# Side-chain changes in a minibinder against a DUF86 protein

The site on this DUF86 domain-containing protein from Bastillevirus posed a problem of mixed chemistry. Its helices displayed leucine, isoleucine and valine among amides and charged groups, most of them acidic. Covering such a surface buries hydrocarbon, which is favorable, but also strips water from polar groups, which then need new partners.

Target sequence: MRSLQEWADFFVEKQDAALNIVNDPDAEYTKKYLALGDIKACNILITHLDLILDTAKEDEYIDRVERLIERFQGNADINIRNAVSEFKRYGRPVYDVDTYEVIFDLGVVKLLKEILDDLGFRKLFSEIIDK

Starting binder, 94 residues: SESLQKSIKAQLIRIAKFIANFIKLIPPPEIKEKLEKLKAKVEDAIKNGVTREQVKEMKKELAEIMKEAKGQKQPSPILEQADDNLDFIIAKMQ

Predicted complex (target, then binder):
Amino acid sequence: MRSLQEWADFFVEKQDAALNIVNDPDAEYTKKYLALGDIKACNILITHLDLILDTAKEDEYIDRVERLIERFQGNADINIRNAVSEFKRYGRPVYDVDTYEVIFDLGVVKLLKEILDDLGFRKLFSEIIDK
Amino acid sequence: SESLQKSIKAQLIRIAKFIANFIKLIPPPEIKEKLEKLKAKVEDAIKNGVTREQVKEMKKELAEIMKEAKGQKQPSPILEQADDNLDFIIAKMQ
């Protein structure tokens, strides 16, 4: 169970590893391509978690992470709706830029839900210990 | 204040790291030289602090470098992350 600070630190470490992959002349192209996505996702998560850590009290962390989940899920839902509308109107292929952005946003949501689970468990254990 | 300055410093450290990693990809010499100068400005800002106007200048400099790199068919998602971090700092500083 990671604290919010430990999650931010984990994403810094993950991003540094992804940067090493991109700069490795022996790494396969597909591995480098996936590492670029990791760099972007980690940068987004680091930035938002640092903002929460800097501006919120600890008892607000769960609410702030829930709001982030709603934001990224909402972005994915809009892009899905747009992709369906374009398919119905123009018969466009599914795997364009909009599809990639949906997969990216849902990946961020998955990670934020893991963070939320950890924060929930930490709060529960804190309440048990204080009793 | 202290929390804001800590946050700005952390973002500047990430920016310097992104610039350093792009330089490892061996960009054309004129782009490399400009990035090394920008990185030095970022490193000075880490040590000595920074004004909002100075961050806007860094973003303008990075934008010009990214435009030049794209014109030489060297777009970089790594530099895009540095650009995003500069936007974040500007927004925080009001």

The binder faced the site with helices 1 and 4, and each trial made one change to the best design so far. All structures and outcomes here were computed predictions, and real binding may differ.

## Trial 1: I78→M

Binder I78, on helix 4, only grazed target L19, V22 and L36. With I78→M, predicted binding suffered badly. The variant could not be placed reliably on the target, which left the cause open. Isoleucine's compact, branched shape may have mattered more than its light contacts suggested.

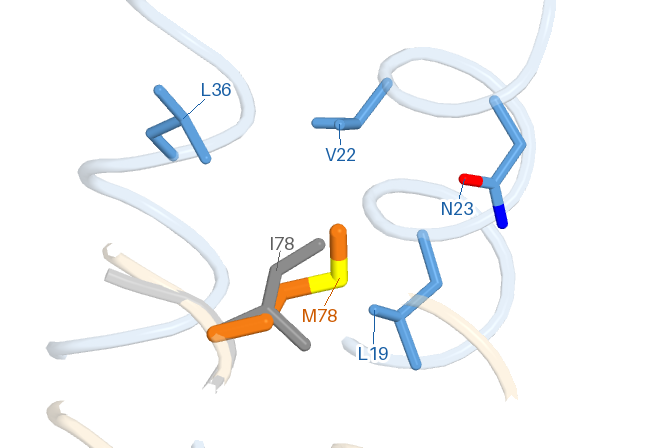
I78→M near target L19, V22, N23 and L36, with the old side chain gray, the new one orange and target residues blue. In every panel, a dashed line is a polar contact in that particular model; the text follows the consensus of the predictions, so the two can differ.

## Trial 2: F88→H

Binder F88, on helix 4, lay against target T47 and L51. The F88→H variant was predicted to be a stronger binder and was carried forward. Histidine kept the T47 contact and formed a hydrogen bond to target D50, which also gained a hydrogen bond from binder S7 and a salt bridge from binder K92. A polar ring probably suited this acidic neighborhood because it could both pack and donate a hydrogen bond.

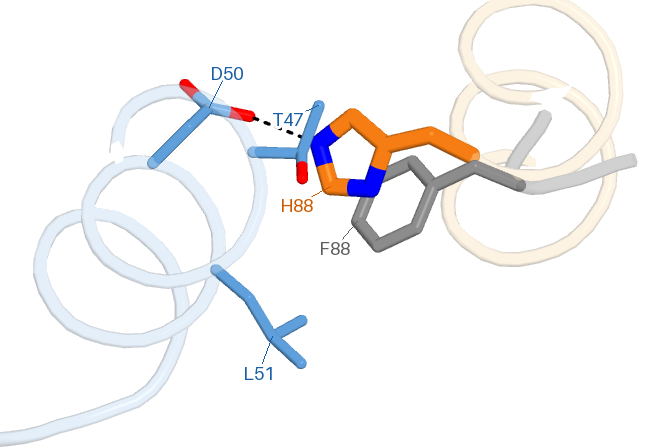
F88→H beside target T47, D50 and L51.

## Trial 3: F18→T

On helix 1, binder F18 rested on target Q15, L19 and N43. F18→T brought a large loss of predicted affinity, and no dependable arrangement of the complex emerged. Threonine was probably too small to cover the surface that the ring had spanned.

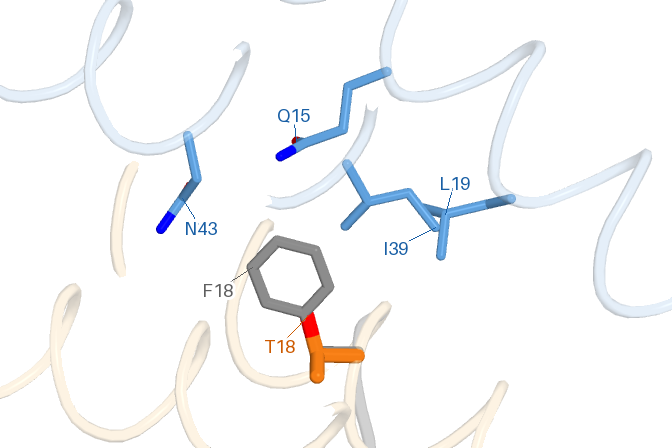
F18→T, laid onto the earlier design's pose, with target Q15, L19, I39 and N43.

## Trial 4: K92→V

Binder K92, on helix 4, formed salt bridges with target D50 and D54. The K92→V form was predicted to grip less tightly. Valine merely brushed target L51, and the hydrogen bonds from binder S7 to target D50 and from binder R14 to target Q15 disappeared. Binder S3 and K6 picked up contacts with target D54, but these apparently could not replace a positive charge serving both aspartates.

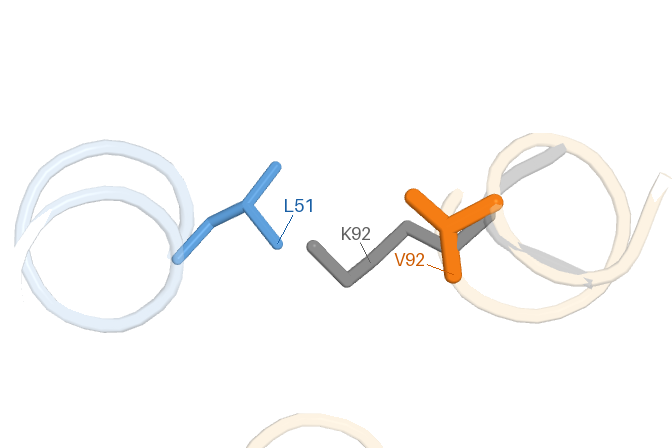
K92→V near target L51, with the old binder laid onto the new pose.

## Trial 5: H88→S

Binder H88 leaned on target T47 and hydrogen-bonded to D50. After H88→S, modelled binding fell sharply. Serine scarcely reached T47, binder S7 lost its bond to D50, and binder K92 lost its salt bridges. Polarity alone seemed insufficient, and histidine's reach may have helped hold the surrounding network together.

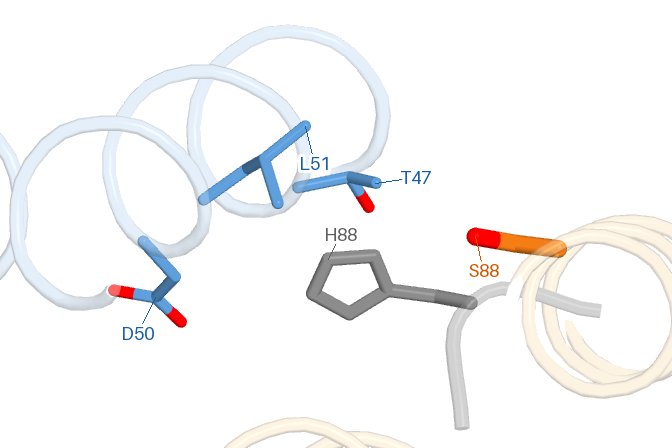
H88→S with target T47, D50 and L51.

## Trial 6: N85→D

Binder N85, on helix 4, made a hydrogen bond to target N43. The N85→D variant was a far weaker binder in the prediction, with no trustworthy placement on the target. Aspartate has nearly the shape of asparagine, so the likely costs were the loss of a hydrogen-bond donor and the addition of negative charge facing an acidic site.

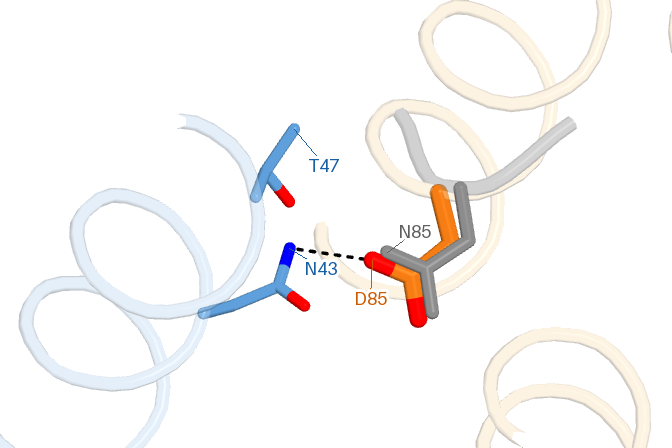
N85→D beside target N43 and T47.

## Trial 7: I78→R

Binder I78 sat just within reach of target L19, V22 and L36. Predicted affinity dropped steeply with I78→R, and the bound position was uncertain. A long, charged side chain was plausibly a poor match for this hydrocarbon patch.

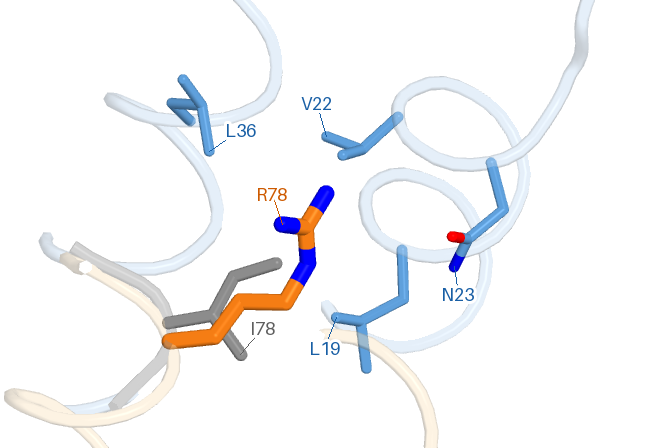
I78→R, laid onto the earlier design's pose, with target L19, V22, N23 and L36.

## Trial 8: L25→Y

Binder L25, on helix 1, lightly touched target V22 and N23. The L25→Y form was expected to hold the target less tightly. Tyrosine settled against V22 and binder I78 gained contact with target I39, but binder N21 stopped packing against target N23. The bulky ring may have bought its contact at a neighbor's expense.

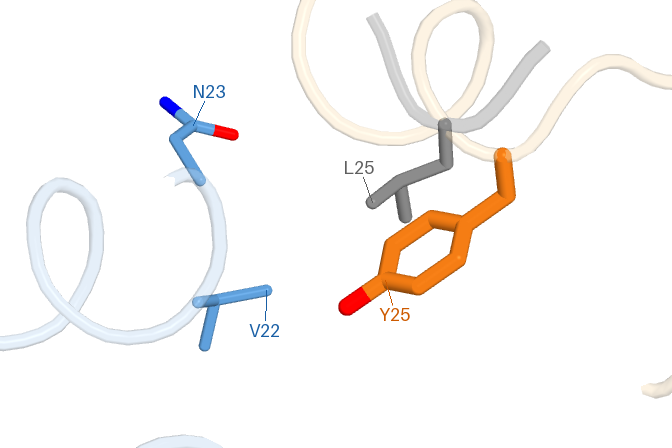
L25→Y next to target V22 and N23.

## Trial 9: Q81→Y

Binder Q81, on helix 4, lay against target K40 and N43, with hydrogen bonds to N43 that included one from its backbone. Q81→Y left predicted binding about the same, and glutamine was retained. Tyrosine bonded to the backbone of target L36 and covered I39 and K40. Binder F18 also reached target I39, and binder N21 bonded to the backbone of target L19. These gains seemed to offset the lost bonds to N43.

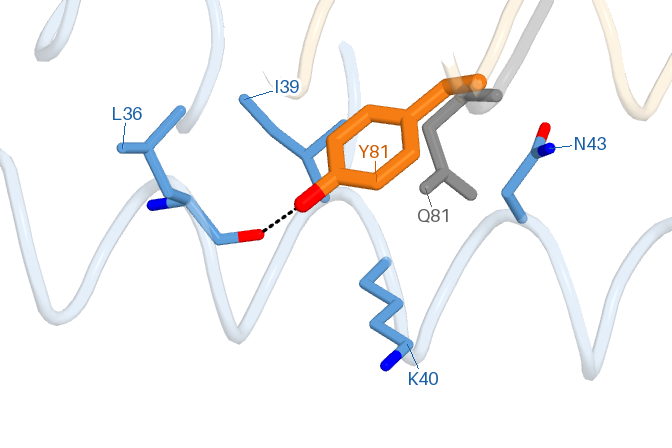
Q81→Y among target L36, I39, K40 and N43.

## Trial 10: I78→M

This change recurred, now with H88 in the binder, where I78 still skimmed target L19, V22 and L36. The I78→M variant was predicted to be much weaker than the best design so far. This time methionine could be seen packed against target L19, V22 and I39. Those closer contacts did not explain the loss, though ordering a flexible side chain may have carried a cost.

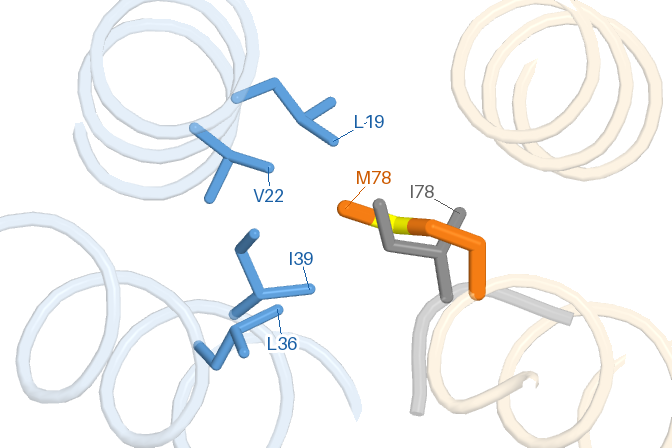
I78→M with target L19, V22, L36 and I39.

## Trial 11: H88→L

Binder H88 combined contact with target T47 and a hydrogen bond to D50. For H88→L, the computed result was a large loss of affinity, without a reliable bound structure. Leucine offered bulk but no side-chain donor. Read alongside phenylalanine and serine, it suggested that this position needed size and hydrogen bonding together.

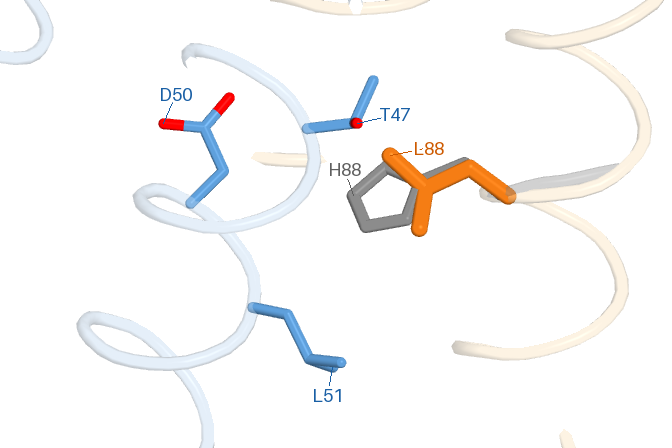
H88→L near target T47, D50 and L51.

## Trial 12: N21→H

Binder N21, on helix 1, touched target L19 and N23 and hydrogen-bonded to N23. The N21→H form was predicted to grip more tightly and, with H88 retained, became the best design so far. Histidine preserved those contacts, reached target N20 and added a backbone hydrogen bond to N23, while binder I78 drew closer to target L19. The ring probably widened the contact without giving up polar pairing.

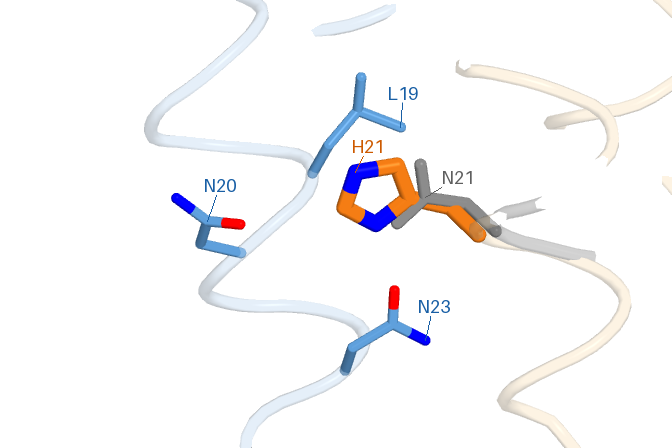
N21→H beside target L19, N20 and N23.

## Trial 13: H21→M

Binder H21 now spanned target L19, N20 and N23 and was hydrogen-bonded to N23. With H21→M, predicted binding suffered greatly, and the binder's placement became doubtful. Both asparagine and histidine could pair their side chains with the N23 amide, so methionine's lack of a comparable polar group was a likely cause.

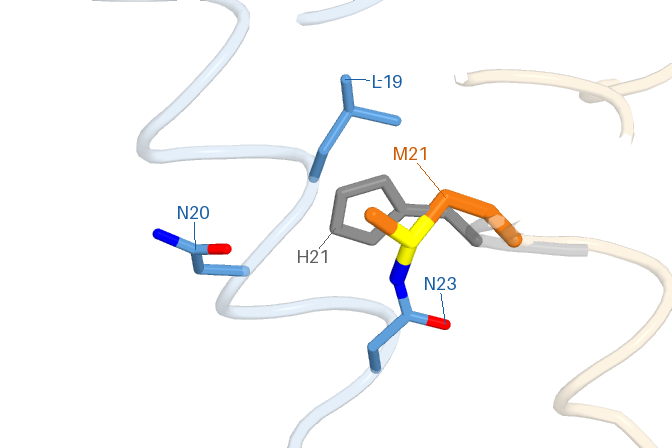
H21→M with target L19, N20 and N23.

## Trial 14: R14→K

Binder R14, on helix 1, hydrogen-bonded to target Q15 and N43 and lay along I46. The R14→K variant was computed to be a far weaker binder, and its contacts could not be read with confidence. Lysine kept the charge, which pointed to arginine's longer reach and broad guanidinium group as the features that bridged the two amides.

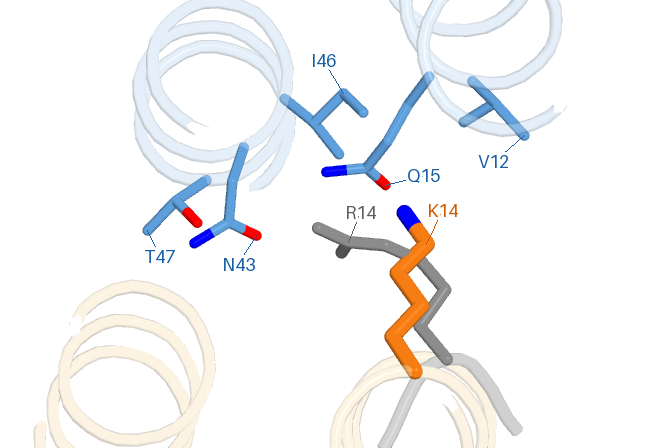
R14→K among target V12, Q15, N43, I46 and T47.

## Trial 15: F18→I

The ring of binder F18 covered target Q15, L19 and N43. F18→I produced a steep fall in predicted affinity and no convincing complex. Since threonine had also fared badly, making a branched side chain hydrophobic seemed insufficient to replace the broad, flat ring.

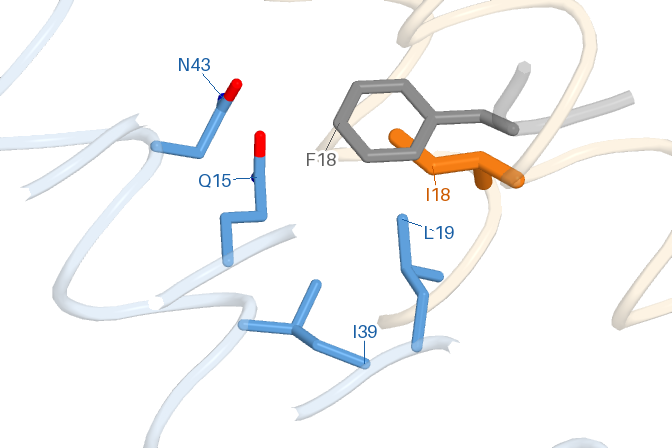
F18→I near target Q15, L19, I39 and N43.

## Trial 16: Q81→Y

In the binder now carrying H21, Q81 still contacted target K40 and hydrogen-bonded to N43. Here the Q81→Y form was predicted to grip far less tightly. Tyrosine made the same contacts as in trial 9, and the backbone of binder L4 gained a bond to target D54. However, binder L25 lost its packing against target V22, binder I78 its packing against target L19, and binder H88 its bond to target D50. The fit adopted with H21 may have left less room for a once neutral change.

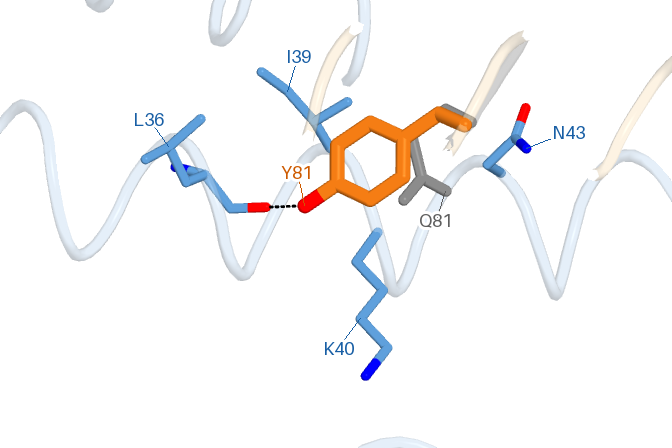
Q81→Y beside target L36, I39, K40 and N43.

## Trial 17: R14→A

Binder R14 linked target Q15 and N43 while resting on I46. After R14→A, modelled binding deteriorated severely, with no well-defined position on the target. Alanine could supply neither the reach nor the donors, consistent with the inference drawn from lysine.

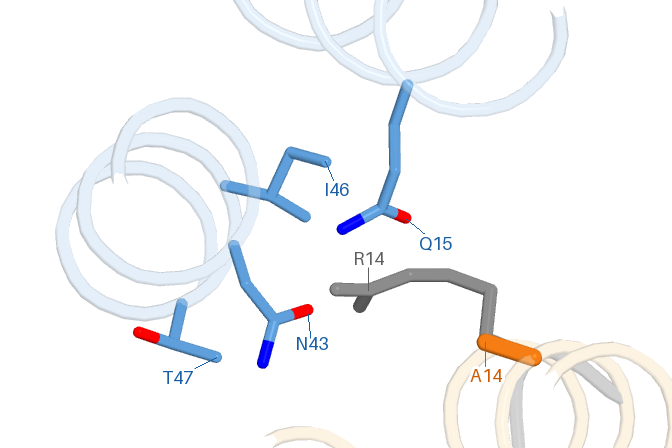
R14→A, laid onto the earlier design's pose, with target Q15, N43, I46 and T47.

## Trial 18: K24→I

Binder K24, on helix 1, rested against target N23. The K24→I variant was predicted to be a much weaker binder. Isoleucine still met N23, but packing was lost between binder L25 and target V22, and between binder I78 and target L36. Branching close to the backbone may have shifted how the helices sat, although the contacts only partly explained so large an effect.

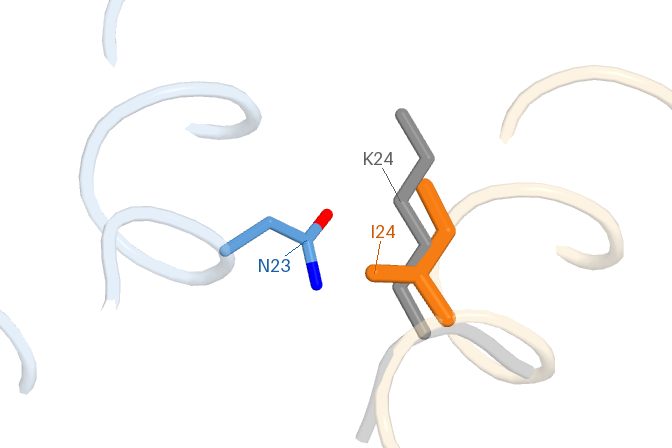
K24→I next to target N23.

## The final design: N21→H/F88→H

The best design overall carried N21→H/F88→H. It was predicted to bind far better than the starting design, and its interface was modelled with confidence.

Final sequence: SESLQKSIKAQLIRIAKFIAHFIKLIPPPEIKEKLEKLKAKVEDAIKNGVTREQVKEMKKELAEIMKEAKGQKQPSPILEQADDNLDHIIAKMQ

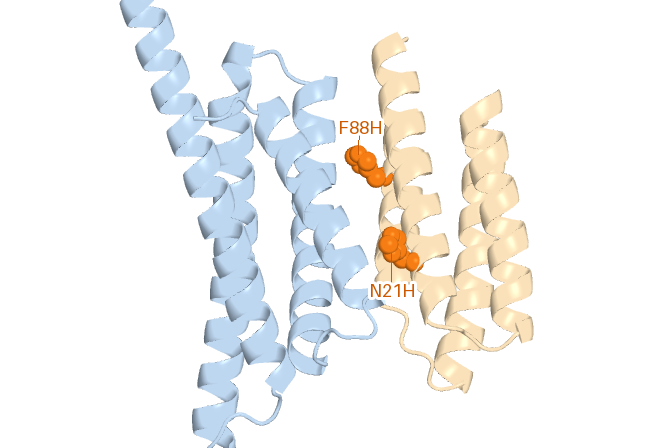
The whole final complex, with the target pale blue, the binder pale orange and the side chains of N21→H/F88→H as orange spheres.

## What this target wants from a binder

The predictions favored side chains that combined packing with hydrogen bonding. Histidine did both at binder position 21, facing target L19, N20 and N23, and at binder position 88, facing target T47 and D50. Nearby, binder S7 bonded to target D50, and a positive charge at binder position 92 paired with target D50 and D54.

In the middle of the site, the favored design surrounded target N43 with hydrogen-bonding partners: binder R14, which also reached target Q15, and the neutral amides of binder Q81 and N85. The hydrophobic surface around target L19 was best served by an aromatic ring at binder position 18 and isoleucine at 78, with binder K24 and L25 retained alongside.

The predictions argued against nonpolar side chains at binder positions 21, 24, 88 and 92, shorter ones at 14, 18 and 88, negative charge at 85, and longer, flexible ones at 78. Tyrosine was unfavorable at 25 and at best neutral at 81, and its losses came where a new local contact was accompanied by lost contacts elsewhere.